User: The target is the protein component of ribonuclease P from a Patescibacteria bacterium, and the binder is a 75-residue minibinder.

Target sequence: MLKRKHRLPVRAKITRSSSHKSRTFRLIIYKNNNPFSRFGFVIGKKIDKRAVVRNRTKRVMRSCIEEMLPKIENGYDMLFILQKNAVGQKRESFYSEIENLFKELKLIK

Starting binder: HEELISAHKQGAAQFYFLAIVEVDPEAKPELEAALREIERTGTLSARRRFRRVLNRFLKDQPPDLAEFFQAIDAQ

Backbone model:
């Protein structure tokens, strides 16, 4: 029995992802169908070989998102890919950078 | 007969492509070819092949990335 349920054709829209550059990270965004947004943080070994440094940088950025969470629009999967100059950036600078980008993208409620 | 994938899973493939190419630009030619096959066919077999290619490049990346992709796949 075919599993071809009565779905729409193969050419369904697939351009729901976008990439946005910021000073210390690139943000990849995907519009999902959930009532909530999800956030991921990645910093590659080529940016800094020391896992402790990479993990601390991600934790600082994650804490900024947690503080902003009540005002962030829902329905998105967001991946922050940290660049070299993110290493050592202060929490306040991450917060401002993220908030400014989110306002530009209309991701603040 | 071929099984089709949802528009969501097709769109998620673009998300995975953008993320991997950003962290490993050398993946672009092979992963882009697999992405184009999903766009052309929309089939489960094309998505499985894309995922196999994706996983090969993912294994050199932090496990957080693979975990995030798994959460998206669960939709």

What is the site like?

Model: It is mainly a face of beta strands, including target Ile28, Tyr30, Val42, Leu79 and Ile81, with charged residues such as Arg26, Arg38 and Lys58 nearby. The binder meets it chiefly with helices 1 and 4. All structures and binding effects here come from prediction, not from experiment.

User: What does the swap S6R do?

Model: Computed binding goes down. Neither serine nor arginine at this binder loop position holds a lasting contact with the target, so the contacts leave the drop unexplained. The starting design remains the reference.

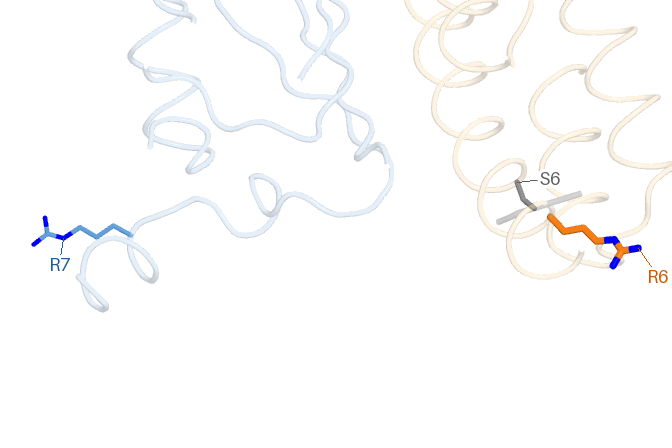
S6R near target Arg7, with the old side chain gray, the new one orange and target residues blue. Dashes in these pictures mark polar contacts in a single prediction; the text goes by what most predictions agree on, which may be fewer bonds.

User: And Q14R, in helix 1?

Model: Computed binding goes up, making this candidate the reference. Arginine rests against target Ser17, as glutamine does. Binder Ile72 also picks up target Tyr30, but that happens with S6R too, so the cause is unclear.

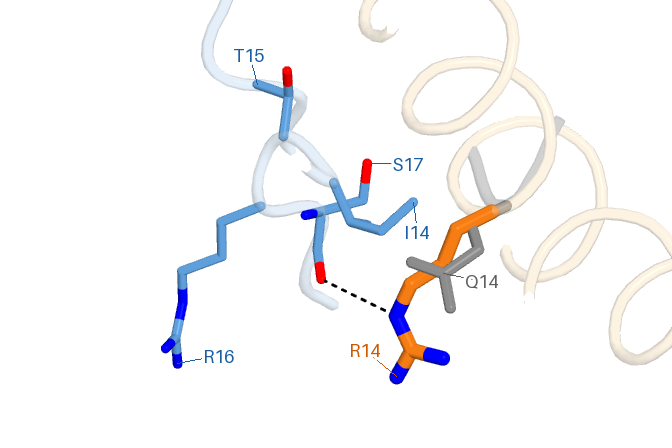
Q14R with target Ile14, Thr15, Arg16 and Ser17.

User: How about V23L, in the same helix?

Model: It sends computed binding up and joins the reference. Valine touches target Ile81 and makes a backbone hydrogen bond to Lys46. Leucine lacks that bond in this model but spans Ile81 and Val42, so its longer side chain probably covers the hydrophobic patch better.

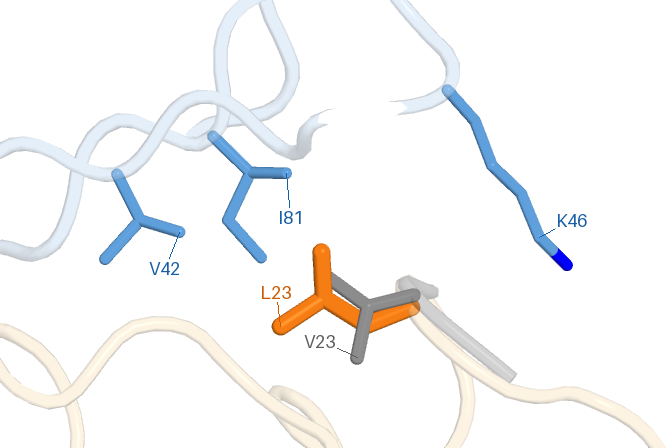
V23L with target Val42, Lys46 and Ile81.

User: What happens with F68W, in helix 4?

Model: Computed binding goes down sharply. Binder Phe68 lies over target Arg38, Phe39, Gly40, Met78 and Leu79. Tryptophan loses Met78, suggesting that its larger ring sits poorly in the space over the glycine.

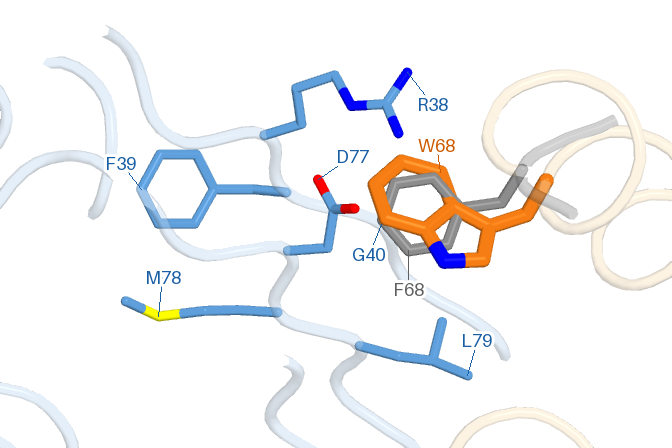
F68W with target Arg38, Phe39, Gly40, Met78 and Leu79.

User: What about F15Y, in helix 1?

Model: Here computed binding goes down a long way. Binder Phe15 nestles against target Ile28, Ile29, Tyr30 and Leu79. Tyrosine gives up Leu79 and touches Ser17, while binder Gln75 loses its hydrogen bond to target Asn34. The added hydroxyl may be unwelcome in such nonpolar surroundings.

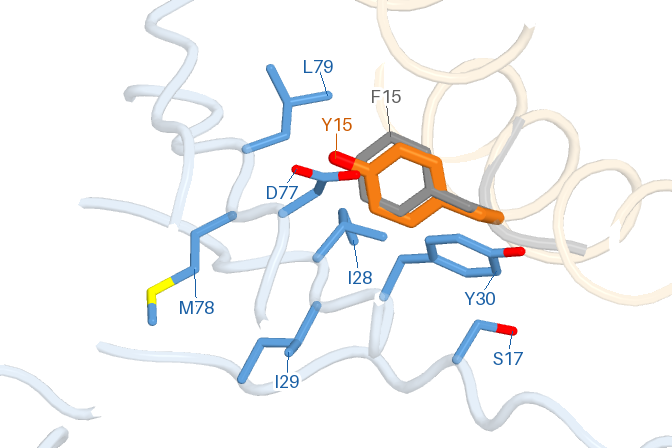
F15Y with target Ser17, Ile28, Ile29, Tyr30 and Leu79.

User: Suppose L4M, Q10K and T43I come together.

Model: Computed binding holds about level, and the reference stays. Binder positions 4 and 43 lie in loops and 10 in helix 1, and none engages the target consistently before or after.

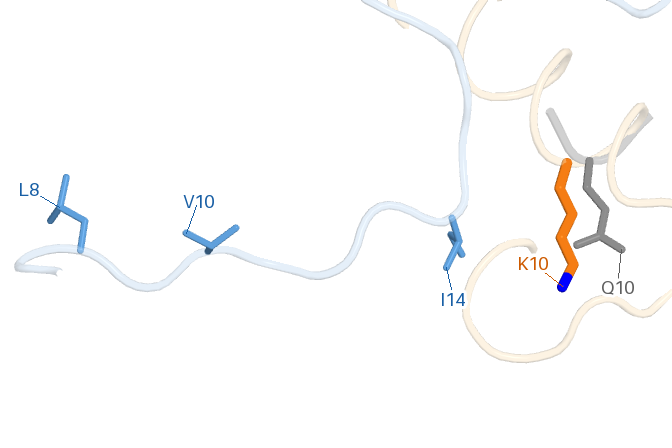
Q10K near target Leu8, Val10 and Ile14.

User: And A71E, in helix 4?

Model: Computed binding is essentially unchanged, so the swap is not kept. Alanine and glutamate both hydrogen-bond to target Arg38 through the backbone, and the new acid forms no salt bridge.

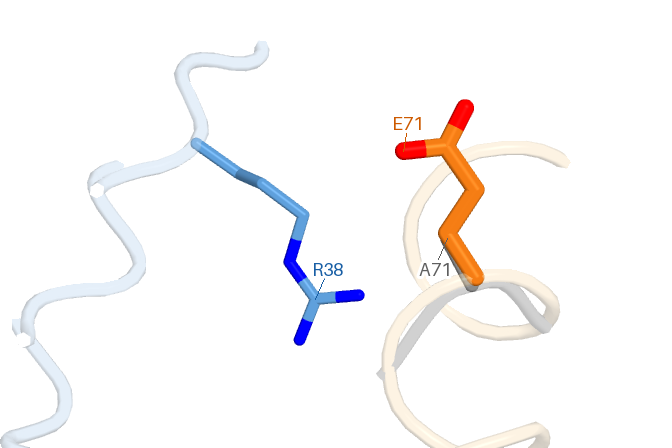
A71E beside target Arg38.

User: What if that helix takes D64E, A71E and I72V at once?

Model: Computed binding goes up, and all three enter the reference. Binder position 64 keeps its salt bridge to target Lys58, and 71 its bond to Arg38. Val72 touches target Tyr30 as well as Asp77, the isoleucine's partner, though binder Gly11 loses a backbone bond to target Ser17. Valine may fit more neatly, but this candidate cannot assign the credit.

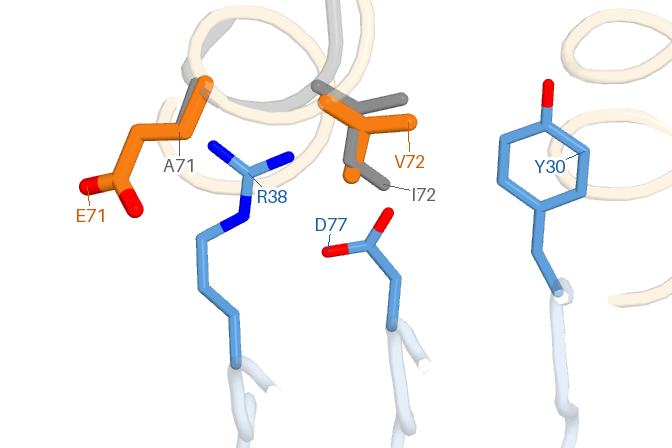
I72V and A71E with target Tyr30, Arg38 and Asp77.

User: How does L18F fare, in helix 1?

Model: With it, computed binding goes down. Binder Leu18 lies against target Ser17, Ser18 and Ile28. Phenylalanine keeps these and adds Ser19, yet a rigid ring may suit this serine-rich stretch less well than leucine.

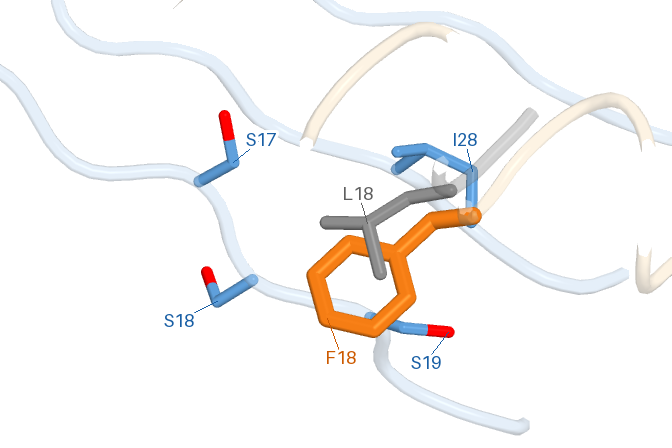
L18F with target Ser17, Ser18, Ser19 and Ile28.

User: And L23Y?

Model: Computed binding goes down steeply. Tyrosine still meets target Val42 and Ile81, but lacks the backbone bond to Lys46 that Leu23 shows in the current reference. Leucine outperforms valine even without that bond, so bulk or polarity seems the likelier problem.

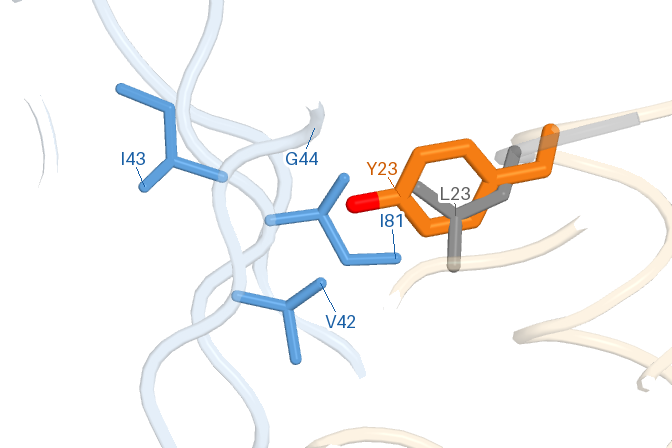
L23Y with target Val42, Ile43, Gly44 and Ile81.

User: What do F15M, P62V and E71D do together?

Model: They drive computed binding far down, and the binder can no longer be placed reliably. The swaps replace the ring against target Ile28 and Leu79, the loop proline against Val42, and the residue bonded to Arg38. Their effects cannot be separated here.

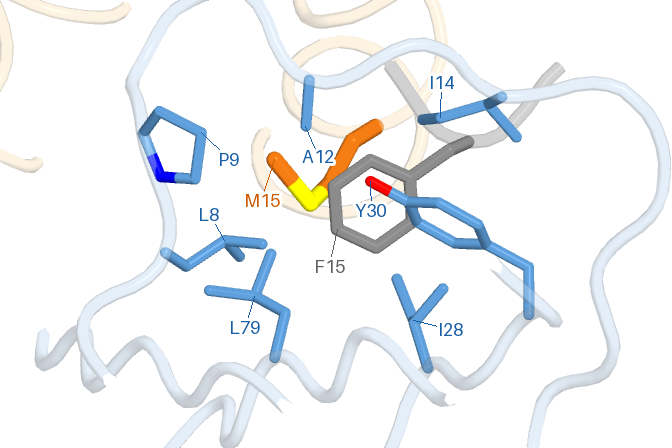
F15M with target Ile14, Ile28, Tyr30 and Leu79.

User: What about P62I alone?

Model: Computed binding goes down heavily, with no trustworthy placement. Binder Pro62 touches target Val42 and sits just before helix 4. Isoleucine is also nonpolar, so what goes missing may be proline's compact shape or its restraint of the backbone.

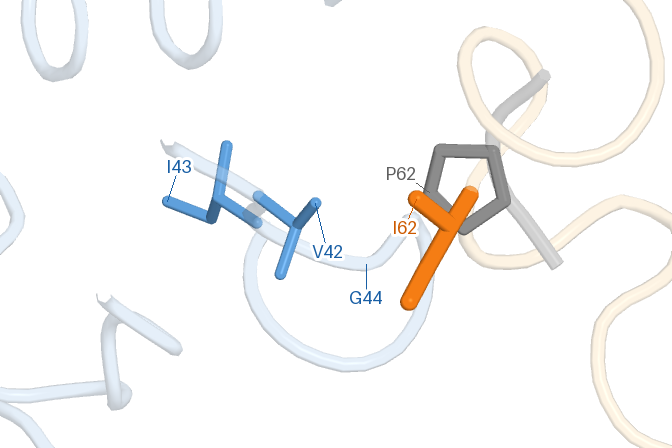
P62I with target Val42, Ile43 and Gly44.

User: How do A12F, L18Y and F68Y combine?

Model: Computed binding goes down greatly, and the binder shifts. In helix 1, Phe12 keeps alanine's contact with target Tyr30, and Tyr18 adds Ser19. Tyr68 leaves target Arg38, Phe39 and Met78, reaching Val42 and hydrogen-bonding to the Phe41 backbone. Binder Leu65 loses target Leu79, and Val72 loses Tyr30 and Asp77. The added bulk may dislodge helix 4, though no single swap can be blamed.

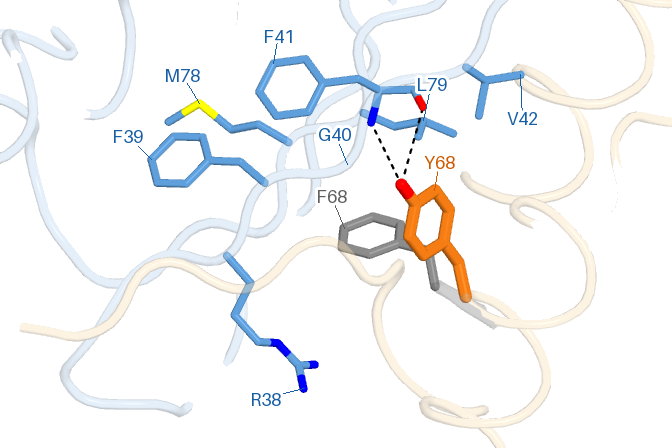
F68Y with target Arg38, Gly40, Phe41, Val42 and Leu79.

User: What does A19K do, in helix 1?

Model: It pulls computed binding far down and leaves the binder's position uncertain. Binder Ala19 only grazes target Ile28, Leu79 and Ile81. A long, charged lysine probably finds neither room nor a polar partner there.

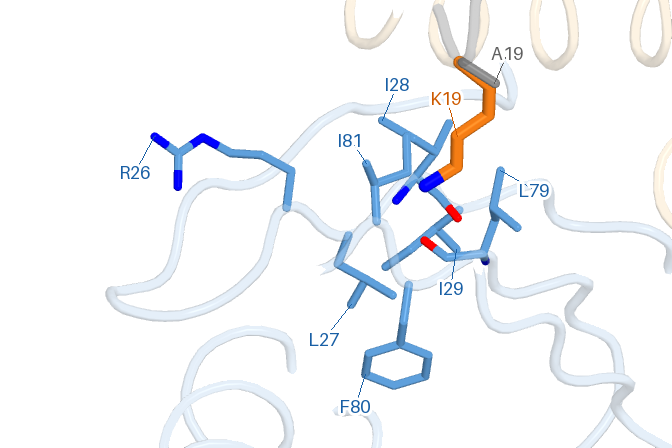
A19K laid onto the reference's pose, with target Ile28, Leu79 and Ile81.

User: And reverting with E64D?

Model: Computed binding stays about the same, so the reference keeps Glu64. Either acid pairs with target Lys58. Since A71E alone is also neutral, I72V looks the likeliest source of the earlier joint gain, although it is never tested alone.

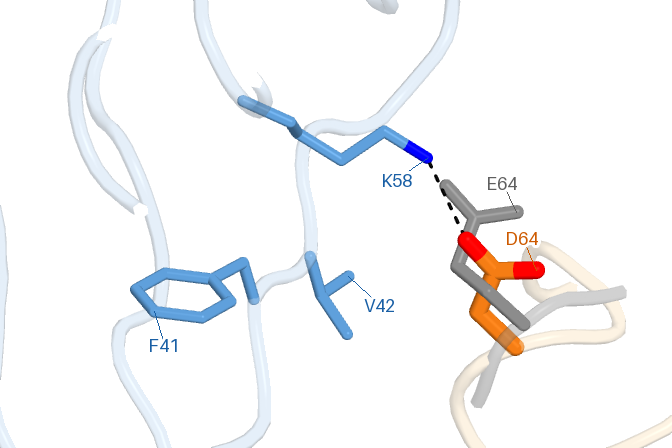
E64D with target Phe41, Val42 and Lys58.

User: What about H8F, in helix 1?

Model: That takes computed binding down. Binder His8 leans on target Tyr30 and hydrogen-bonds to it, while phenylalanine makes no persistent contact. Histidine's polar ring probably helps secure this end of the helix.

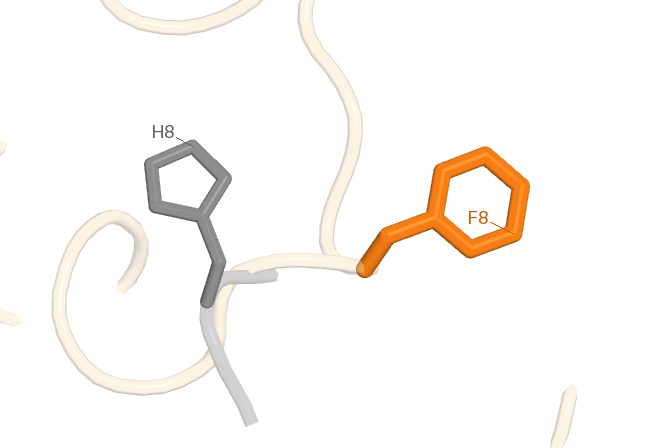
H8F with the old binder laid onto the new pose, and no target residue near enough to draw.

User: And A12N, R14Q and E22R, all in that helix?

Model: Computed binding goes down drastically, and no dependable arrangement emerges. In the reference, Ala12 touches target Tyr30, Arg14 touches Ser17, and Glu22 lies against Ile81 and forms a salt bridge with Arg26. Arg22 could repel Arg26, but the candidate also adds polarity at 12 and undoes a helpful swap, so the cause remains open.

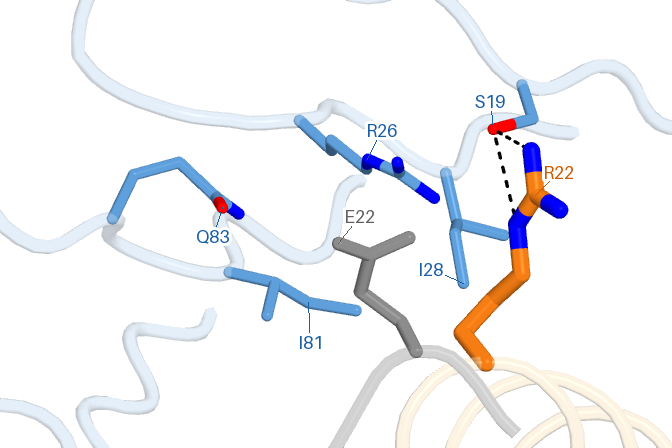
E22R with target Ser19, Arg26, Ile28, Ile81 and Gln83.

User: Which design is best overall?

Model: The one carrying Q14R, V23L, D64E, A71E and I72V. Its computed binding is far above the start's, and its interface is predicted with confidence.

Its sequence: HEELISAHKQGAARFYFLAIVELDPEAKPELEAALREIERTGTLSARRRFRRVLNRFLKDQPPELAEFFQEVDAQ

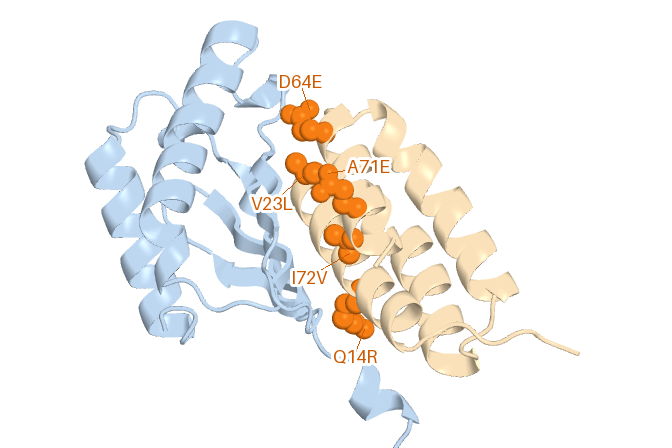
The final complex, target pale blue and binder pale orange, with changed side chains as orange spheres.

User: So what does this target want from a binder?

Model: The predictions favor closely fitted nonpolar side chains across the strands: binder Phe15 against target Ile28 and Leu79, Phe68 over Gly40, Leu18 by Ser17 and Ile28, and Leu23 bridging Val42 and Ile81. Binder Pro62 and Leu65 also cover target Val42, Ala19 stays small, and valine appears to suit position 72.

Around that core, they favor binder His8 bonded to target Tyr30, Arg14 beside Ser17, and either acid at 64 facing Lys58. An acid at 22 opposite target Arg26 is sensible, though untested in isolation, and position 71 accepts alanine or glutamate.

Avoid larger rings at binder positions 15 and 68, aromatics at 18 and 23, lysine at 19, phenylalanine at 8, arginine at 6, and replacing Pro62. In these predictions, a close fit matters more than added bulk.